# Antibody Fv variants against a bacterial acyl carrier protein

Target, a bacterial acyl carrier protein: MSVEEEVKEAIVQTLSVKPEEVKVEEKLSDSLGVDSTEMVDLTVALEKKFGVKIDAKEITKSSSPQEIVTLIESKKAAS

Starting Fv: VH: QVQLVQSGAEVKKPGSSVKVSCKASGGSIINMMISWVRQAPGQGLEYLGYIRVFIDIIRYNQKFKGRVTITADKSTSTAYMELSSLRSEDTAVYYCARIRLGFRESDDDDYWGQGTMVTVSS VL: DVVMTQSPLSLPVTLGQPASISCRSSQSLVDSDGDNDLYWFQQRPGQSPRRLIYKASNRASGVPDRFSGSGSGTDFTLKISRVEAEDVGVYYCMQSINYQFTFGQGTKLEIK

Backbone model:
Amino acid sequence: MSVEEEVKEAIVQTLSVKPEEVKVEEKLSDSLGVDSTEMVDLTVALEKKFGVKIDAKEITKSSSPQEIVTLIESKKAAS
Amino acid sequence: QVQLVQSGAEVKKPGSSVKVSCKASGGSIINMMISWVRQAPGQGLEYLGYIRVFIDIIRYNQKFKGRVTITADKSTSTAYMELSSLRSEDTAVYYCARIRLGFRESDDDDYWGQGTMVTVSS
Amino acid sequence: DVVMTQSPLSLPVTLGQPASISCRSSQSLVDSDGDNDLYWFQQRPGQSPRRLIYKASNRASGVPDRFSGSGSGTDFTLKISRVEAEDVGVYYCMQSINYQFTFGQGTKLEIK
Repeated sequence: MSVEEEVKEAIVQTLSVKPEEVKVEEKLSDSLGVDSTEMVDLTVALEKKFGVKIDAKEITKSSSPQEIVTLIESKKAAS
Repeated sequence: QVQLVQSGAEVKKPGSSVKVSCKASGGSIINMMISWVRQAPGQGLEYLGYIRVFIDIIRYNQKFKGRVTITADKSTSTAYMELSSLRSEDTAVYYCARIRLGFRESDDDDYWGQGTMVTVSS
Repeated sequence: DVVMTQSPLSLPVTLGQPASISCRSSQSLVDSDGDNDLYWFQQRPGQSPRRLIYKASNRASGVPDRFSGSGSGTDFTLKISRVEAEDVGVYYCMQSINYQFTFGQGTKLEIK
């Protein structure tokens, strides 16, 4: 399963959205109406799913799913 | 059309514990953030904590850390809040709620349980 | 902890007149996208709370348009343009900027 597929799955499960609602290149805040509390919880879900550490400022509700994928790939490559 | 239905009123002695249930009907809590809020008689609202059921993220108000335990049973679509070492000032109505925080378009607005009166008396 | 302070705590109003309730936070409620993470709730006597306003200024579904929210940063206001008998109850602001949610003390609105 690709990092993109896994990131989409984490978003769907954490935010209770449909897979087709996840717009890979749009900000989470624009496409899904994500708030700051939801972003904190999504960050925890991503850390658990990928076994990586994500600092609070590395992803925000202004991040797109594509930007999150790039970040995760970068962290997996560095380990 | 989801409803949050809470367990009935309880009378407890100081030092004991209470566990309040919150069951979703007409839907499932698995993809919800369930909040717990209490209100002492004649007083304001006080936030206790929440659970995101699917990913099992639980966060507590620091004031209650160590006395509150929030859990959920996915198979019965029921959330629970347990408060231990009860004191008279814990006498309150306890609510579970799904509070919508973002701009997300949805038919679902927030839902509040009917409340559970917990009376702590000696 | 983010402390939420409401004023007034008791608000007697004549039917048909406007009402205004203030909420002040001990720190900014503006998130990274410029949204104000501030909410208003109404609790009628004997009922569960219900959400009136989300993100400082957006009316929840089914809330009459005589209710409006405004403000940003640390200072927020709930206004009722013409108070009706059904508006009797206690009004709370709540912040969600840090996953440690806190309520204001409440403002009791009553008809004089």

The structures and binding outcomes here are all predictions, with no experimental measurements behind them. Numbering is sequential along each chain. Binder residues carry the prefix VH or VL, and residues without one belong to the target.

The site centers on an acidic stretch of the target, running from loop residue D35 into the helix bearing T37, E38, V40, D41 and V44. In the starting design, VH Y50, VH R52, VH I57 and VH R59 of CDR-H2 gather around D41, while VH F54 and VH I55 lie against Q13 and T14. CDR-H3 reaches L32, G33 and E38. CDR-L3 covers T37 and V40, and the aspartates of CDR-L1 meet S29, S36, K61 and S62.

Each mutation is made on the running best, initially the starting Fv, and compared with it.

## Trial 1: VH D56E

VH D56E leaves predicted binding about the same and is not kept. This CDR-H2 aspartate only grazes K48, and glutamate, with the same charge and an extra methylene, does no more. Elsewhere, VH R52 gains a salt bridge to E38 and VL D33 loses its hydrogen bond to S29.

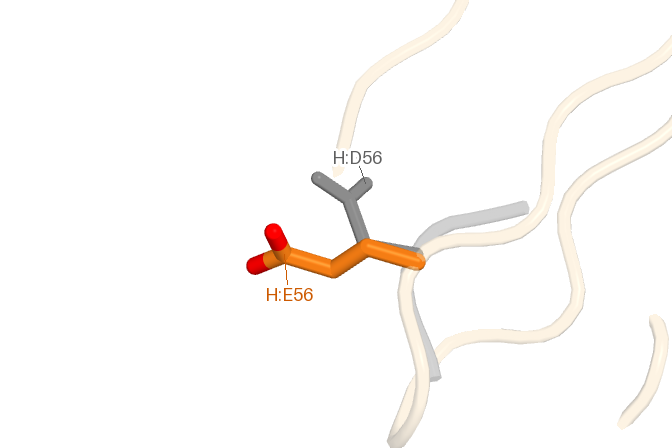
VH D56E, with the old side chain in gray and the new one in orange; target residues, blue in these close-ups, are too distant to appear here. Throughout, dashed lines are the polar contacts of just the one model drawn; the text counts only contacts that most of the models share.

## Trial 2: VL Y99T

VL Y99T is predicted to improve binding greatly and becomes the running best. The CDR-L3 tyrosine rests on V40, whereas threonine fits against both T37 and V40. New contacts also appear on the other chain: a backbone hydrogen bond between VH I55 and K48, a hydrogen bond from VH R100 to the L15 backbone, and packing of VH L101 against E38. The smaller residue may let the whole Fv settle more closely on the target.

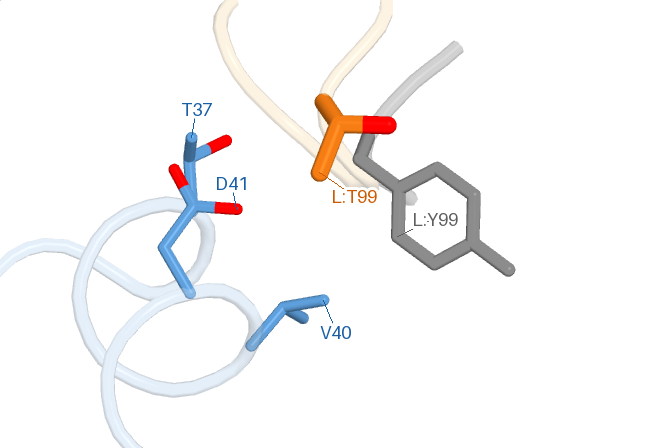
VL Y99T with target T37, V40 and D41.

## Trial 3: VH I57M

The calculation strongly disfavors VH I57M, so isoleucine stays. Both side chains lie against D41 and V44. With methionine, however, VH Y50 leaves T37, and the backbone hydrogen bonds linking VH I55 to K48 and VL S96 to T37 disappear, although one forms between VL I97 and S36. A long, flexible side chain probably seats CDR-H2 less well than compact, branched isoleucine.

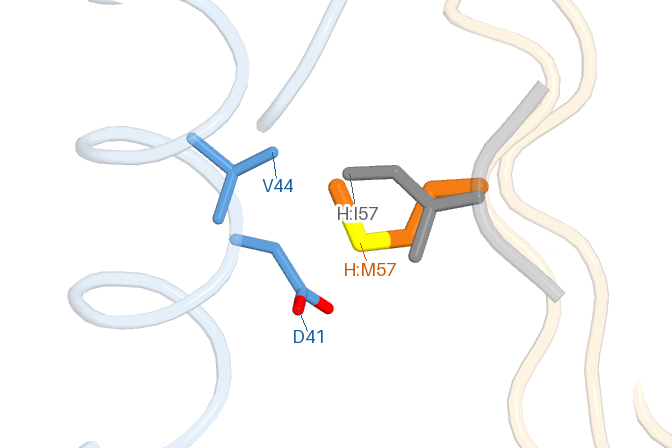
VH I57M beside target D41 and V44.

## Trial 4: VH F54Y

With VH F54Y, the Fv is predicted to bind better, and the mutation is carried forward. Phenylalanine at this CDR-H2 position touches Q13. Tyrosine keeps that contact, extends to A10 and hydrogen bonds to K49, suggesting that a hydroxyl suits this partly polar surface. VH N31 also comes against S16, while VH Y50 loses its packing with T37 and VL S96 its backbone hydrogen bond there.

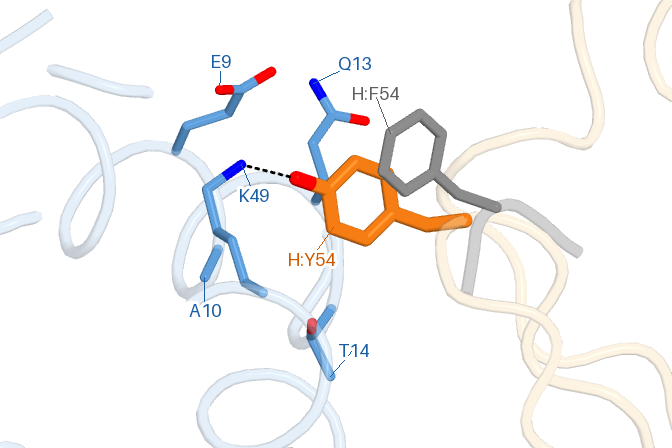
VH F54Y among target E9, A10, Q13, T14 and K49.

## Trial 5: VH L101K

VH L101K is predicted to impair binding severely and is dropped. The CDR-H3 leucine lies across target D35 and E38, and lysine trades that packing for a salt bridge to D35 and a hydrogen bond to T37. The loop also loses the hydrogen bonds from VH R100 and VH F103 to the backbones of L15 and G33. Even on an acidic surface, the fit of leucine appears to matter more than a complementary charge.

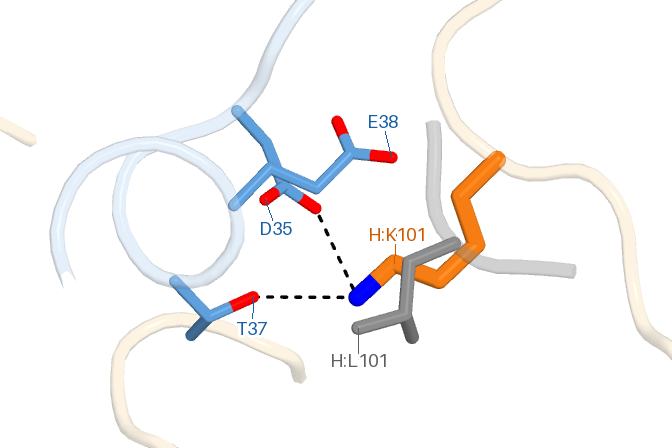
VH L101K with target D35, T37 and E38.

## Trial 6: VL D33Y

VL D33Y makes little difference to computed binding, and the running best stands. The CDR-L1 aspartate forms a salt bridge with K61. Tyrosine gives up the charge pair but still leans on K61, and it touches and hydrogen bonds to S29. The exchange seems roughly even, and added T37 contacts elsewhere do not tip it.

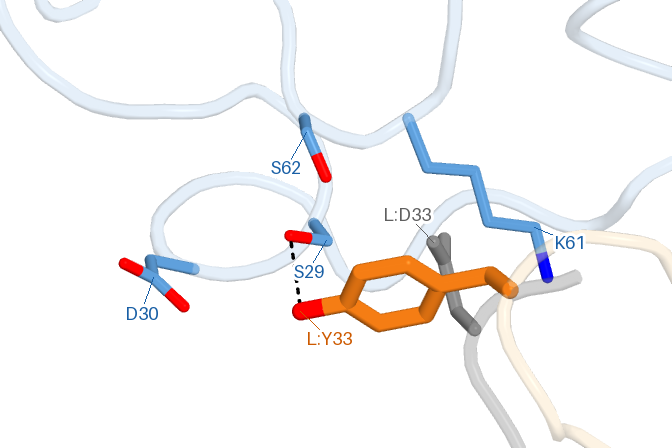
VL D33Y near target S29, D30, K61 and S62.

## Trial 7: VL I97V

The calculation is indifferent to VL I97V, which is not retained. Isoleucine in CDR-L3 only brushes S36 and T37, and valine only brushes T37, so the lost methyl group probably contributes little. VL S96 and VL T99 gain backbone hydrogen bonds to T37 without shifting the outcome.

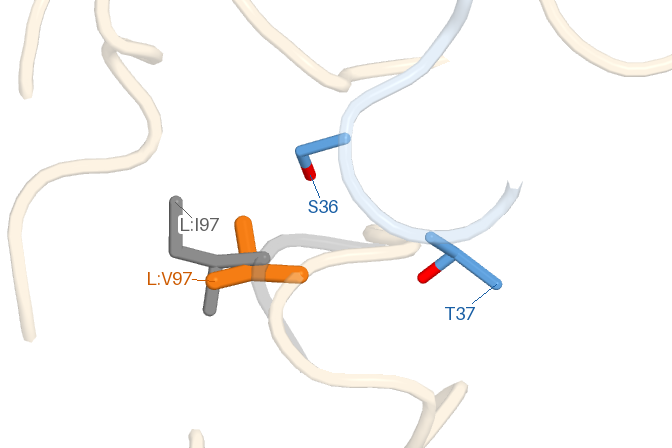
VL I97V beside target S36 and T37.

## Trial 8: VL S96K

The VL S96K variant is predicted to bind worse and is set aside. This CDR-L3 serine hydrogen bonds to target D35. Lysine lies along D35, forms a salt bridge with it and adds a backbone hydrogen bond to T37. Meanwhile, VH L101 comes away from D35, VH N31 from S16 and VH R100 from the L15 backbone. The longer side chain may win its charge pair by crowding out VH.

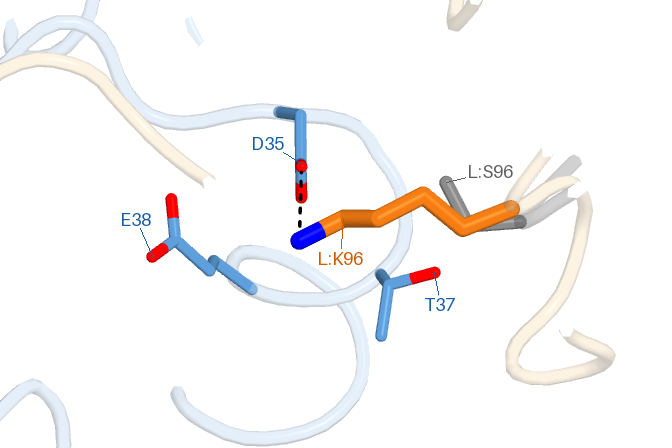
VL S96K with target D35, T37 and E38.

## Trial 9: VH R59G

VH R59G is heavily disfavored by the calculation, so arginine remains. Its salt bridge to D41 vanishes, and glycine makes no lasting contact with the target. VH Y50 also loses both its hydrogen bond and its packing with D41. The arginine likely helps organize CDR-H2 around that carboxylate, and the flexibility of glycine may add to the cost.

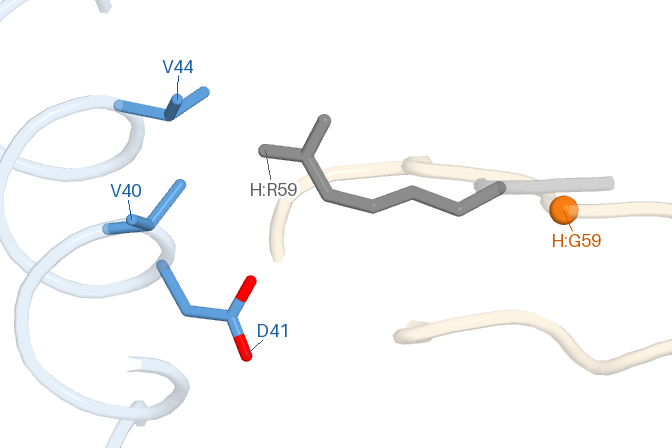
VH R59G near target V40, D41 and V44.

## Trial 10: VH I55Y

The calculation favors VH I55Y, making it the running best. Isoleucine at this CDR-H2 position contacts A45 and K48, with a backbone hydrogen bond to the latter. Tyrosine preserves these, reaches A10 and K49, and hydrogen bonds to Q13. Its ring seems well sized to span the small alanines and the aliphatic stems of the lysines on neighboring helices. Among other shifts, VH Y54 moves its hydrogen bond from K49 to Q13, and VH F103 loses its backbone bond to G33.

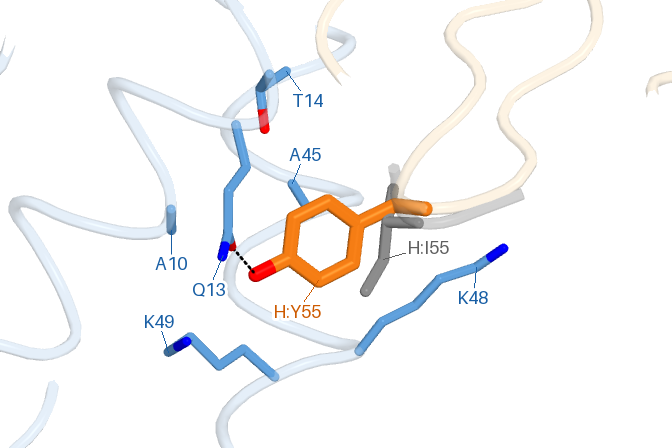
VH I55Y among target A10, Q13, T14, A45, K48 and K49.

## Trial 11: VH R98N

Predicted binding is essentially unchanged by VH R98N, and the mutation is not kept. Arginine at the base of CDR-H3 only skims S16, and asparagine has no persistent contact with the target. The other contacts hold, consistent with a peripheral position.

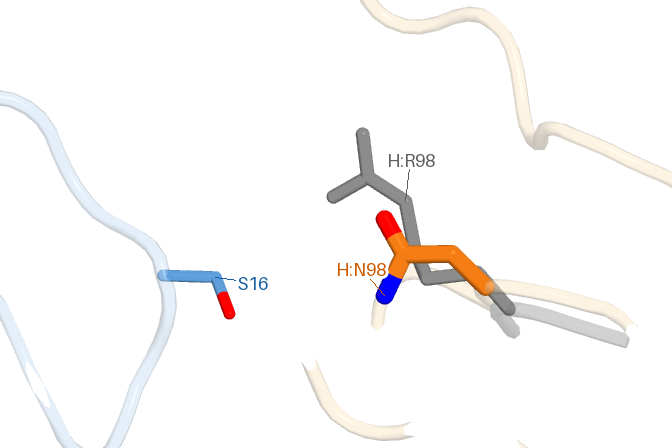
VH R98N with target S16.

## Trial 12: VH G102D

VH G102D is predicted to impair binding, so glycine stays. This CDR-H3 glycine sits lightly by L32, G33 and E38, and aspartate just as lightly by G33, V34 and D35. VH L101 parts from E38, and VH Y54 and VH Y55 lose their hydrogen bonds to Q13, though VH Y54 finds E9 and VL K55 gains a salt bridge to target D35. Added bulk and negative charge beside an acidic patch may nudge the Fv out of position.

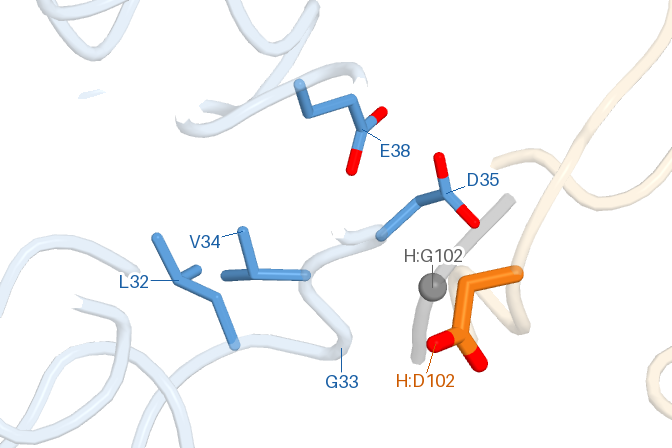
VH G102D near target L32, G33, V34, D35 and E38.

## Trial 13: VL N98L

VL N98L is neither favored nor disfavored by the calculation, leaving the running best as it is. Asparagine and leucine both make only glancing contact with S36 and T37, so this CDR-L3 position seems to offer a hydrophobic side chain little to bury against. VL D33 gains a salt bridge to K61 with no evident benefit.

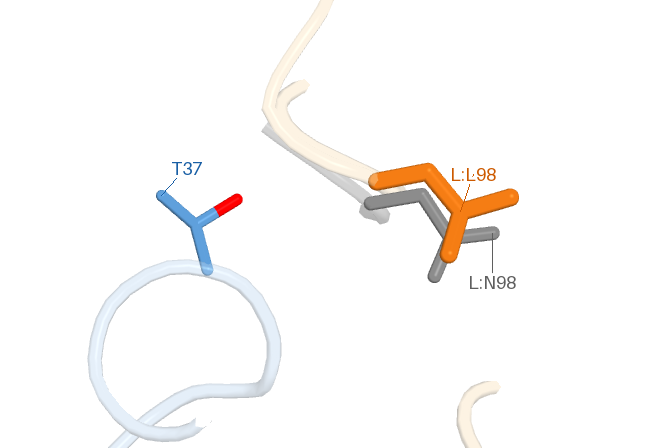
VL N98L beside target T37.

## Trial 14: VH I57H

With VH I57H, the Fv is predicted to bind much worse, and the mutation is discarded. Isoleucine covers D41, V44 and A45. Histidine adds a hydrogen bond to D41 but no longer touches A45. Nearby, VH Y54 and VH Y55 lose their hydrogen bonds to Q13, and VH Y55 its packing against K48. As with methionine, the neighbors are disturbed, which suggests that the branched, nonpolar shape of isoleucine positions this loop.

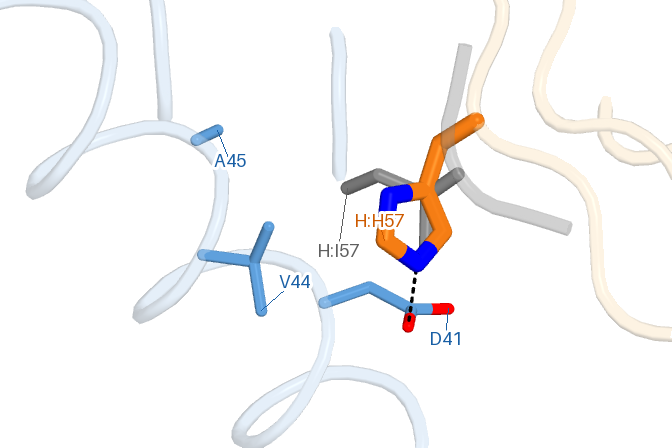
VH I57H with target D41, V44 and A45.

## Trial 15: VL D37G

VL D37G has no clear effect on predicted binding and is not carried forward. The CDR-L1 aspartate hydrogen bonds to S36 but also sits close to the like charge of target D35. Glycine removes both interactions, so relief from repulsion may offset the lost bond. VL K55 also stops resting against target D35.

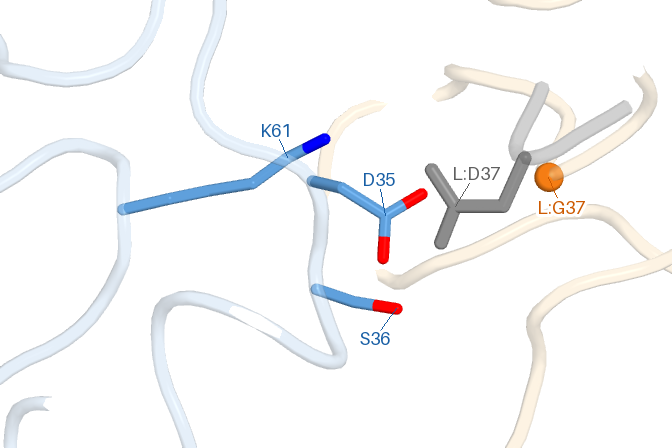
VL D37G near target D35, S36 and K61.

## Trial 16: VH R52S

VH R52S comes out about level with the running best in the calculation, and arginine is retained. That CDR-H2 arginine hydrogen bonds to the T14 backbone, lies against E38 and D41, and forms a salt bridge with D41. Serine scarcely reaches T14 or D41. Elsewhere, VH N31 regains S16 and VH F103 its backbone bond to G33, while the tyrosine hydrogen bonds to Q13 are lost. The contacts do not explain why giving up so much costs so little.

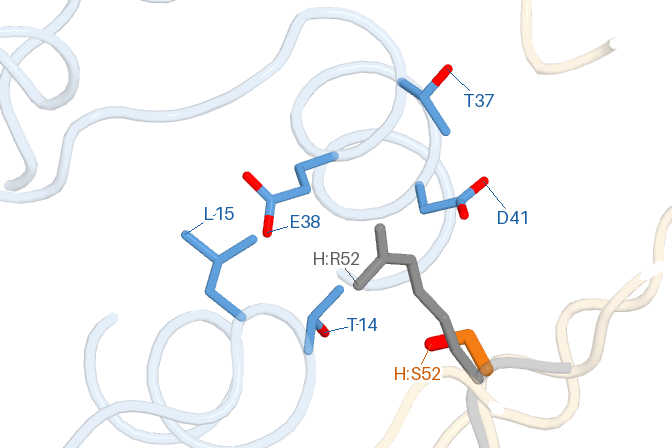
VH R52S among target T14, L15, T37, E38 and D41.

## Trial 17: VH R52Y

VH R52Y is strongly disfavored by the calculation and is not kept. The variant cannot be placed reliably on the target, so what becomes of the contacts with T14, E38 and D41 is unknown. Since serine is tolerated here, loss of the charge is an unlikely explanation by itself. More plausibly, a rigid ring does not fit a space that accepts a small or flexible side chain.

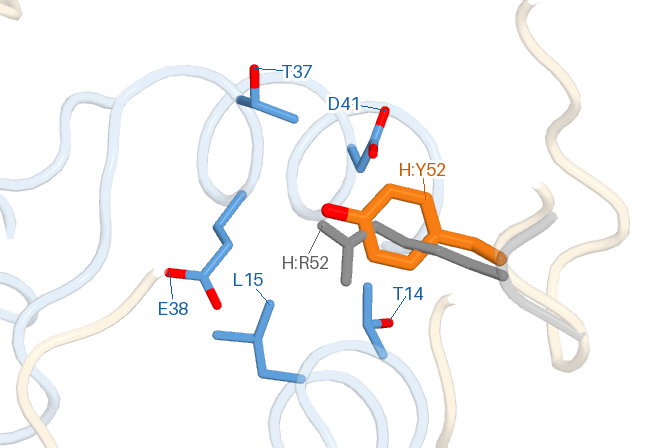
VH R52Y, overlaid on the pose of the earlier design, with target T14, L15, T37, E38 and D41.

## Trial 18: VL D31L

The VL D31L variant is predicted to bind about as well as the running best and does not replace it. The CDR-L1 aspartate touches K61 and forms a salt bridge with it, whereas leucine lies against S36 and K61. VL D33 picks up a salt bridge to K61, so the acidic residues of this loop may be able to cover for one another.

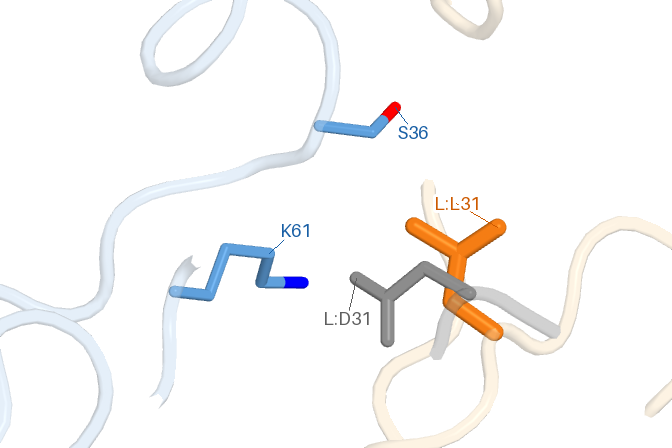
VL D31L beside target S36 and K61.

## The best design and what the target wants

The best design in the series carries VL Y99T, VH F54Y and VH I55Y. It is predicted to bind far better than the start, and its interface is modelled with confidence.

Final Fv: VH: QVQLVQSGAEVKKPGSSVKVSCKASGGSIINMMISWVRQAPGQGLEYLGYIRVYYDIIRYNQKFKGRVTITADKSTSTAYMELSSLRSEDTAVYYCARIRLGFRESDDDDYWGQGTMVTVSS VL: DVVMTQSPLSLPVTLGQPASISCRSSQSLVDSDGDNDLYWFQQRPGQSPRRLIYKASNRASGVPDRFSGSGSGTDFTLKISRVEAEDVGVYYCMQSINTQFTFGQGTKLEIK

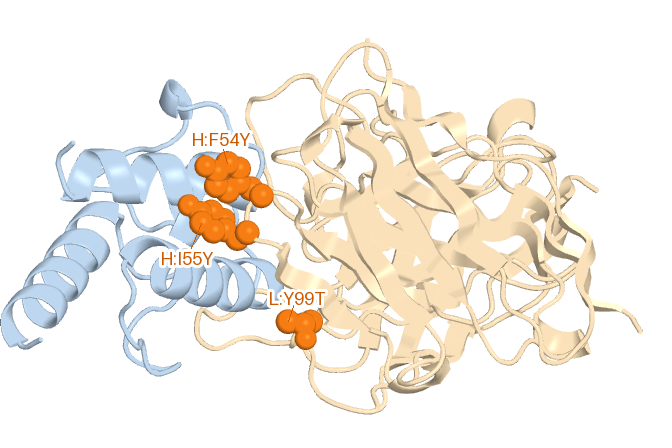
The final complex, with the target in pale blue, the Fv in pale orange and the side chains of VH Y54, VH Y55 and VL T99 as orange spheres.

The predictions favor a binder anchored by CDR-H2 on the helix around D41. VH R59 supplies a salt bridge, alongside the hydrogen bond from VH Y50, and VH I57 supplies a branched, nonpolar side chain against D41, V44 and A45. Tyrosines at VH 54 and VH 55 extend the interface toward A10, Q13, K48 and K49, combining ring packing with hydrogen bonds.

Along the target stretch from D35 to V40, the predictions favor close fit over added charge: leucine at VH 101, glycine at VH 102, and small polar residues in CDR-L3, namely serine at VL 96 and threonine at VL 99. The single substitutions tried at VH 56, VH 98, VL 97 and VL 98, where contact is slight, make little difference. The same holds for VL 31, VL 33 and VL 37, near K61 and S36.

The calculation argues against tyrosine at VH 52 or VL 99, methionine or histidine at VH 57, glycine at VH 59 and aspartate at VH 102. It also disfavors lysine at VH 101 or VL 96, where a new salt bridge to target D35 comes with the loss of surrounding packing and hydrogen bonds.